# Designing an antibody Fv against a putative Bacteroidota endonuclease

The target is a putative endonuclease from Bacteroidota, possibly just one domain of it. Every structure and change in binding described here is a computational prediction, unconfirmed by measurement.

Target sequence: MYYVYILYSPTKDKYYIGYTGQLTDRFQRHQQGRSKSTKAGRPWLIAYLERFDDPTGAYRRESYIKKQKSRKYVQALVDSYHANPFPLPSQ

Starting design: VH: EVQLVQSGAEVKKPGASVKVSCKASGYTFTVSLIHWVRQAPGQGLEWIGYIDPGFGFTTYRRKFQGRVTMTADTSTSTVYMELSSLRSEDTAVYYCARATLLKMPLDYWGQGTLVTVSS VL: DVQVTQSPSSLSASVGDRVTITCRSSQSLTTDSGKNRLSWYLHKPGKAPQLLIYEASNRASGVPDRFSGSGSGTDFTLTISSLQPEDFATYYCQQSISEPHTFGQGTKVEIK

Binder residues carry the prefix H: or L: for the heavy or light chain, and unprefixed residues belong to the target. Numbering runs sequentially along each chain, not by an antibody scheme.

The starting heavy chain makes mostly nonpolar contacts. In CDR-H2, H:Phe55 sits in a patch formed by helix residues Leu23, Thr24 and Phe27, with Ile46 and Leu88. H:Leu33, H:Leu101 and H:Met104 gather around the strand residue Leu45, H:Leu102 meets Tyr8 and Val78, and CDR-H1 reaches Tyr81, Pro85 and Leu88. The light chain's contacts are more polar, with L:Thr31, L:Ser33 and L:Arg37 of CDR-L1 converging on Asp13.

## Step 1: H:Phe55Arg

With H:Phe55Arg installed, the Fv is predicted to be an inferior binder. The phenyl ring lies against Leu23, Thr24, Phe27, Ile46 and Leu88, whereas the arginine variant cannot be placed reliably. Burying a charge in this largely hydrophobic patch is probably costly. The starting design remains the current lead.

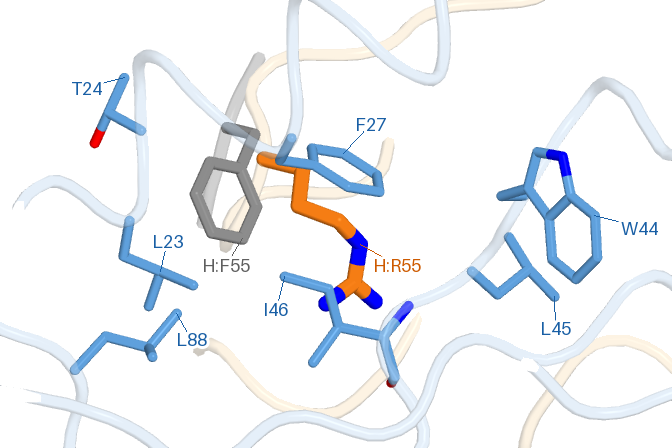
H:Phe55Arg is laid onto the earlier pose near Leu23, Phe27 and Ile46, with the old side chain gray, the new one orange and target residues blue. In every panel, a dashed line is a polar contact in that particular model; the text goes by what most predictions agree on, which may be fewer bonds.

## Step 2: H:Leu33Val + H:Phe55Trp

With H:Leu33Val + H:Phe55Trp introduced, predicted affinity falls. No dependable pose emerges, so only the old contacts offer clues. Valine may be too short to reach Leu45, and tryptophan may be too bulky for the patch around Phe27. Neither replacement is kept.

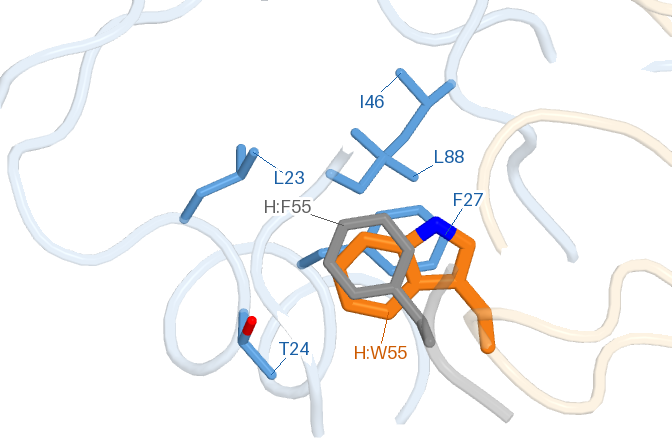
H:Phe55Trp is shown with Leu23, Thr24, Phe27, Ile46 and Leu88.

## Step 3: H:Val31Thr + H:Phe57Tyr

When H:Val31Thr + H:Phe57Tyr is modeled, the complex is destabilized. In the current lead, H:Val31 rests on Tyr81 and Pro85, while H:Phe57 in CDR-H2 only grazes Gln31. Threonine puts a hydroxyl where valine offers a methyl, which may suit those rings poorly. However, the variant's geometry is uncertain and neither change is isolated. The pair is dropped.

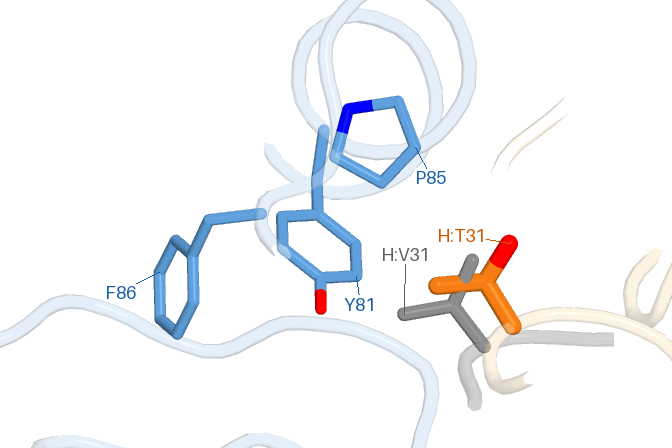
H:Val31Thr appears beside Tyr81, Pro85 and Phe86.

## Step 4: L:Arg37Ser

Following L:Arg37Ser, the Fv is expected to bind less tightly. Arginine forms a hydrogen bond to Tyr8 and a salt bridge with Asp13. The variant has no clear placement, but a short, neutral serine is unlikely to supply either interaction. Arginine stays.

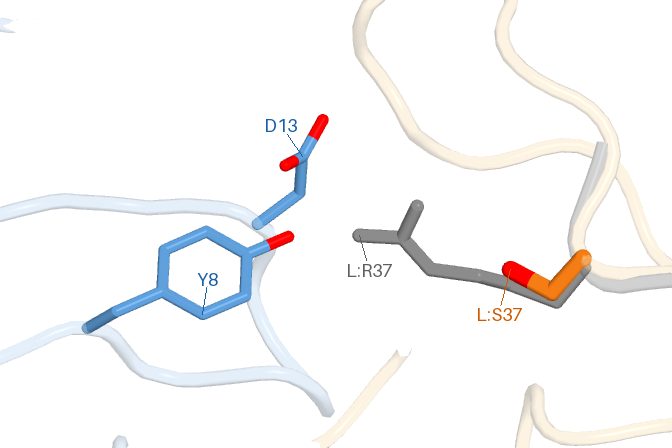
L:Arg37Ser is overlaid on the earlier pose with Tyr8 and Asp13.

## Step 5: L:Lys35Tyr

Under L:Lys35Tyr, computed affinity moves downward. This CDR-L1 lysine lies near the similarly charged Arg71, so a neutral residue might seem helpful. The old contacts do not explain the loss, and there is no trustworthy new pose to inspect. The current lead is unchanged.

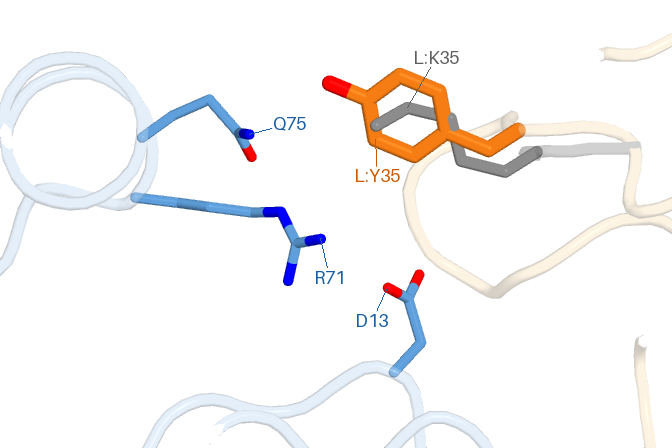
L:Lys35Tyr is drawn with Asp13, Arg71 and Gln75.

## Step 6: H:Val31Gly + H:Leu102Val + L:Ser33Val

Next to the current lead, the H:Val31Gly + H:Leu102Val + L:Ser33Val variant is predicted to bind worse. Its pose is unresolved, but each replacement could cost something. Glycine removes the side chain touching Tyr81 and Pro85, valine shortens the reach of CDR-H3 toward Tyr8 and Val78, and L:Val33 lacks the hydroxyl that bonds to Asp13. All are discarded.

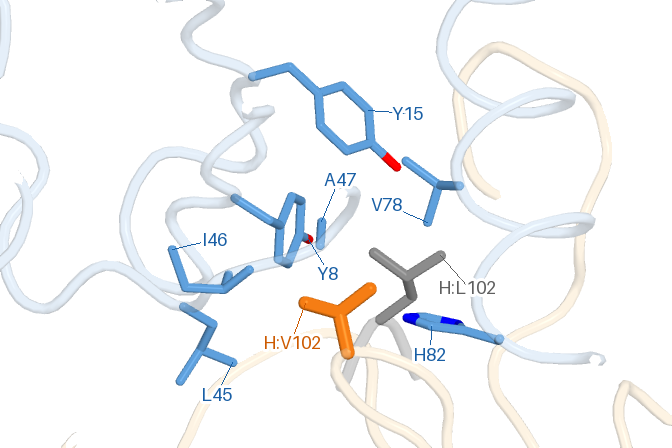
H:Leu102Val is shown among residues including Tyr8, Leu45 and Val78.

## Step 7: H:Thr28Leu + H:Phe55Met

With H:Thr28Leu + H:Phe55Met in place, the Fv is computed to be a poorer binder. The original residues touch Pro85 and the Phe27 patch, respectively, and where their replacements settle is unclear. Methionine is nonpolar but flexible, so it may fill the patch less snugly, though the leucine could equally be responsible. The starting design still leads.

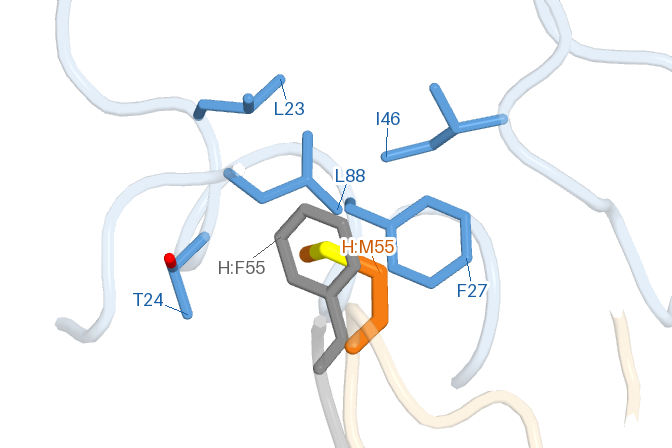
H:Phe55Met appears with Leu23, Thr24, Phe27, Ile46 and Leu88.

## Step 8: H:Met104Ile + L:Thr31Lys + L:Ser33Asn

With H:Met104Ile + L:Thr31Lys + L:Ser33Asn introduced, predicted affinity drops. The set alters a CDR-H3 contact with Leu45 and removes the small hydroxyl side chains that hydrogen-bond to Asp13. Lysine could in principle pair with that aspartate, but no convincing pose supports this. Nothing is carried forward.

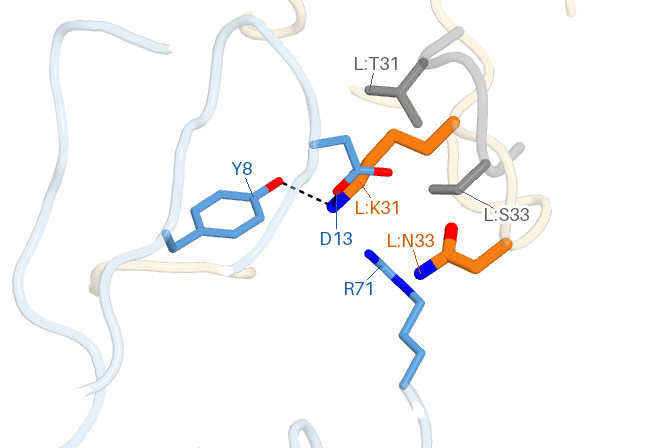
L:Thr31Lys + L:Ser33Asn is shown with Tyr8, Asp13 and Arg71.

## Step 9: H:Phe57Tyr + H:Met104Leu

When H:Phe57Tyr + H:Met104Leu is modeled, the complex is stabilized. Where phenylalanine only skims Gln31, H:Tyr57 lies against both Gln31 and Pro43. H:Leu104 meets Pro10, in place of methionine's contact with Leu45.

Tyrosine plausibly suits a mixed surface, offering a ring to proline and a polar tip near glutamine. It also appears in the unsuccessful step 3, so the accompanying replacement seems to matter, and neither earns sole credit. This variant becomes the current lead.

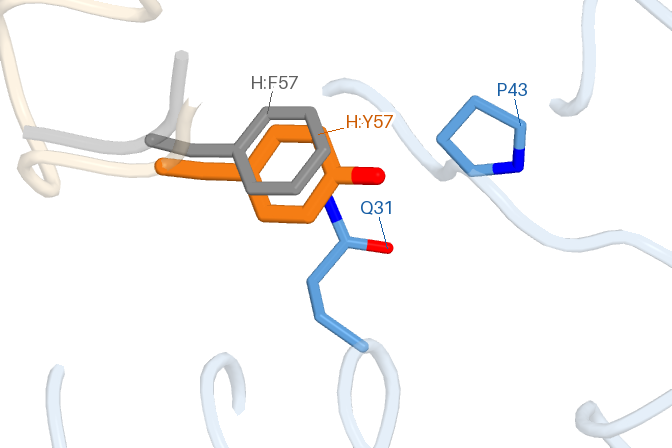
H:Phe57Tyr is drawn beside Gln31 and Pro43.

## Step 10: L:Arg37Lys

Following L:Arg37Lys, the Fv is expected to bind far less tightly. In the current lead, arginine pairs with Asp13 and hydrogen-bonds to Tyr8 and the Pro10 backbone. Lysine keeps the charge, yet the variant finds no reliable pose. Together with step 4, this suggests that the site needs the reach and flat array of hydrogen-bond donors of a guanidinium group. Arginine is retained.

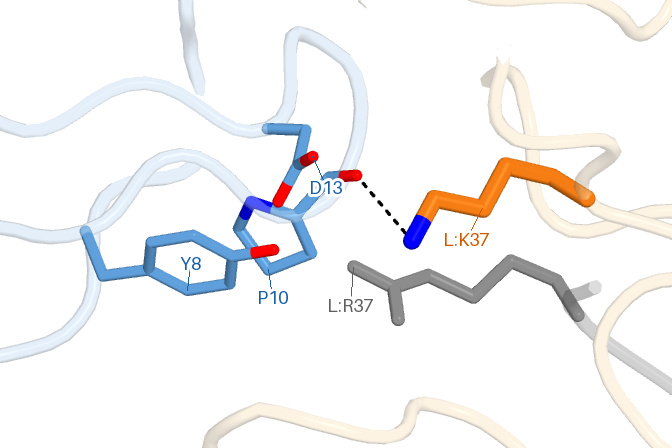
L:Arg37Lys is shown with Tyr8, Pro10 and Asp13.

## Step 11: H:Phe55Ile

Under H:Phe55Ile, computed affinity moves upward. Isoleucine keeps the contacts with Leu23, Phe27 and Ile46 but gives up Thr24 and Leu88. Nearby, H:Tyr57 now touches Phe27 and hydrogen-bonds to Gln31. Elsewhere, L:Ser33 gains packing against Asp13, L:Thr31 loses its hydrogen bond to that residue, and H:Leu33 leaves Leu45.

A compact, branched side chain may satisfy the hydrophobic patch while letting the neighboring tyrosine settle closer. As the only change, it earns the credit and enters the current lead.

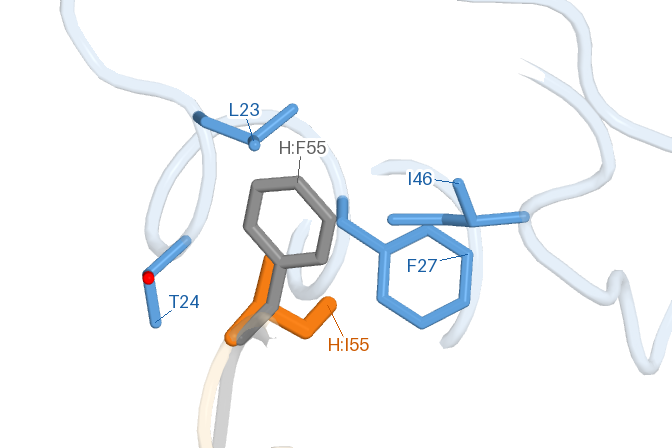
H:Phe55Ile is shown with Leu23, Thr24, Phe27 and Ile46, the old binder laid onto the new pose.

## Step 12: H:Asp52Tyr + H:Leu101Phe + L:Lys35Ile

Next to the current lead, the H:Asp52Tyr + H:Leu101Phe + L:Lys35Ile variant is predicted to bind better. In CDR-H2, H:Asp52 hardly reaches Ile46, whereas tyrosine hydrogen-bonds to its backbone and lies against Phe27, Leu45 and Leu88. In CDR-H3, H:Leu101 by now touches His82, and phenylalanine extends this to Ala47 and Tyr81. L:Ile35 keeps lysine's packing against Asp13, giving up a salt bridge there but also removing the like charge near Arg71.

The pose shifts. H:Thr30 and H:Leu33 regain Leu88 and Leu45, respectively, while H:Ile55 leaves Leu23, L:Thr31 leaves Asp13, and H:Tyr57 loses its hydrogen bond to Gln31. Broader aromatic coverage of nonpolar surface is a plausible explanation, although the contributions cannot be separated. All three replacements are carried forward.

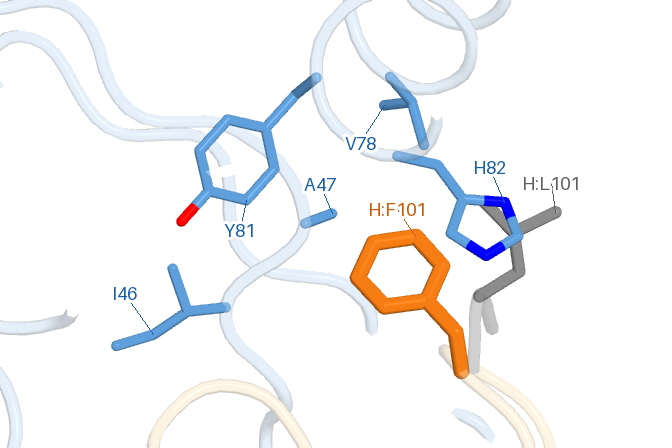
H:Leu101Phe appears with Ile46, Ala47, Val78, Tyr81 and His82.

## Step 13: H:Tyr50Trp + H:Tyr52Arg + H:Tyr57His

With H:Tyr50Trp + H:Tyr52Arg + H:Tyr57His installed, the Fv is predicted to be a much weaker binder. Beforehand, H:Tyr50 brushes Pro43, H:Tyr57 touches Gln31, and H:Tyr52 combines hydrophobic packing with its bond to the Ile46 backbone. An arginine facing Phe27, Leu45 and Leu88 is a likely liability, but three CDR-H2 changes and an undetermined pose leave the cause open. The tyrosines stay.

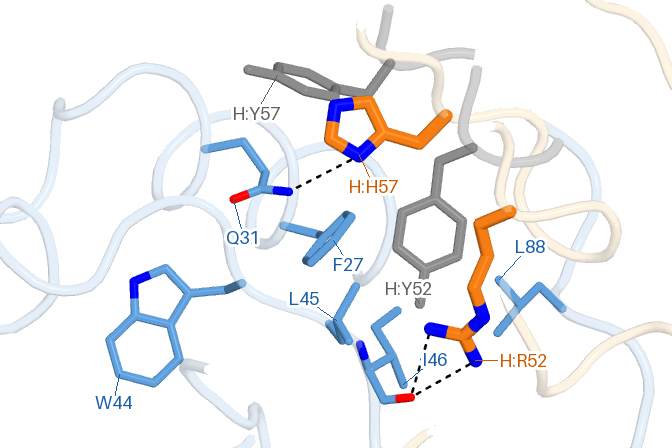
H:Tyr52Arg + H:Tyr57His is drawn with residues including Phe27, Gln31, Leu45 and Ile46.

## Step 14: H:Phe101Gln + L:Ser33Phe

With H:Phe101Gln + L:Ser33Phe introduced, predicted affinity falls. Glutamine still touches His82 and adds a hydrogen bond to it, but loses Ala47 and Tyr81. L:Phe33 lies against Asp13 and Arg71 without serine's hydrogen bond to Asp13. Elsewhere, H:Leu102 gains Val78 and L:Thr31 recovers its packing and hydrogen bond with Asp13, while L:Arg37 loses its bond to the Pro10 backbone.

The new contacts apparently fail to repay the lost aromatic packing and hydrogen bonds. The current lead stands.

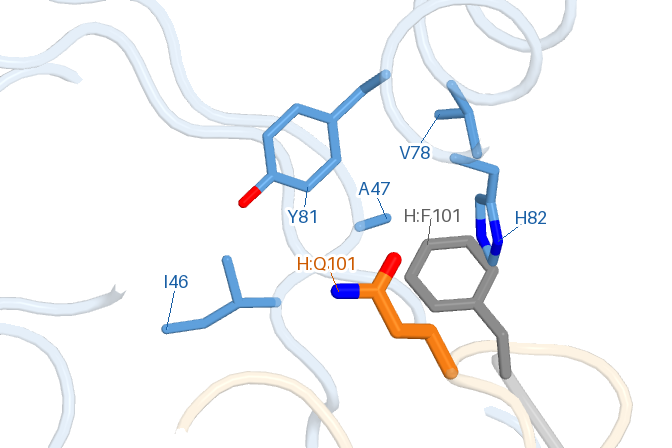
H:Phe101Gln is shown with Ile46, Ala47, Val78, Tyr81 and His82.

## Step 15: L:Ile35Lys + L:Glu99Asp

When L:Ile35Lys + L:Glu99Asp is modeled, the complex is stabilized. Local contacts do not explain this. The restored lysine gives up isoleucine's contact with Asp13 and finds no lasting partner, while the CDR-L3 aspartate, like the glutamate before it, only grazes Pro43.

The benefit may be indirect. H:Tyr50 gains a hydrogen bond to Gln31, H:Tyr57 reaches Gln28, and L:Asp32 forms a salt bridge with Lys12, although H:Thr30 leaves Leu88 and L:Ser33 loses its bond to Asp13. Both replacements join the current lead.

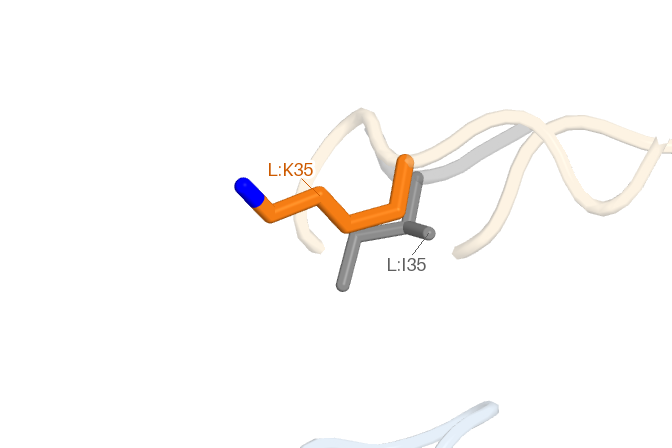
L:Ile35Lys is shown with the old binder laid onto the new pose and no target residue near enough to draw.

## Step 16: H:Tyr57Val

Following H:Tyr57Val, the Fv is expected to bind less tightly. Valine touches Phe27, Gln28 and Gln31 just as tyrosine does, and H:Leu102 even gains Leu45, so the contact partners do not account for the loss. Tyrosine may cover this partly polar helix face more fully. It is retained.

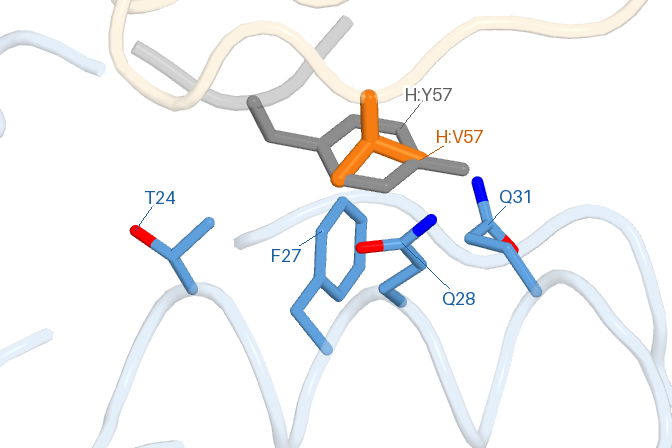
H:Tyr57Val appears with Thr24, Phe27, Gln28 and Gln31.

## The final design

The best design is the lead from step 15, carrying H:Asp52Tyr + H:Phe55Ile + H:Phe57Tyr + H:Leu101Phe + H:Met104Leu + L:Glu99Asp. It is predicted to bind far better than the start, with moderate confidence in the modeled interface.

Final sequences: VH: EVQLVQSGAEVKKPGASVKVSCKASGYTFTVSLIHWVRQAPGQGLEWIGYIYPGIGYTTYRRKFQGRVTMTADTSTSTVYMELSSLRSEDTAVYYCARATFLKLPLDYWGQGTLVTVSS VL: DVQVTQSPSSLSASVGDRVTITCRSSQSLTTDSGKNRLSWYLHKPGKAPQLLIYEASNRASGVPDRFSGSGSGTDFTLTISSLQPEDFATYYCQQSISDPHTFGQGTKVEIK

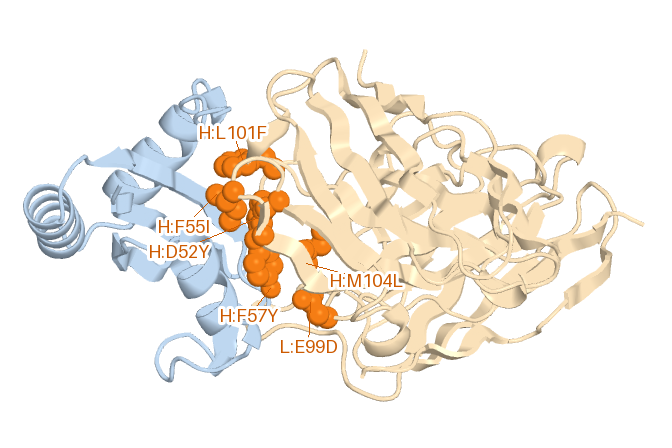
The whole final complex shows the target in pale blue, the binder in pale orange and the side chains that differ from the start as orange spheres.

## What this target wants from a binder

The predictions favor a hydrophobic and aromatic CDR-H2 across the Phe27 helix and Ile46 strand. Compact, branched H:Ile55 suits the patch of Leu23, Phe27, Ile46 and Leu88, and H:Tyr57 is preferred over valine along Phe27, Gln28 and Gln31. Single replacements support both choices.

Other favored residues arrive in groups, so their individual value is less certain. H:Tyr52 offers a ring for packing and a hydrogen bond to the Ile46 backbone. Aromatic H:Phe101 spans Ala47, Val78, Tyr81 and His82, while aliphatic H:Leu104 covers Pro10.

On the light chain, the predictions favor polar contacts around the loop from Pro10 to Lys12. Acidic L:Asp32 pairs with Lys12. L:Arg37 outperforms both serine and lysine in earlier leads, although in the final model it engages Pro10 instead of Tyr8 and Asp13.

The predictions disfavor arginine in the hydrophobic patch, shorter substitutes for L:Arg37 or H:Tyr57, and tyrosine in place of L:Lys35. More tentatively, they argue against giving up the nonpolar side chains of H:Val31 and H:Phe101 beside Tyr81.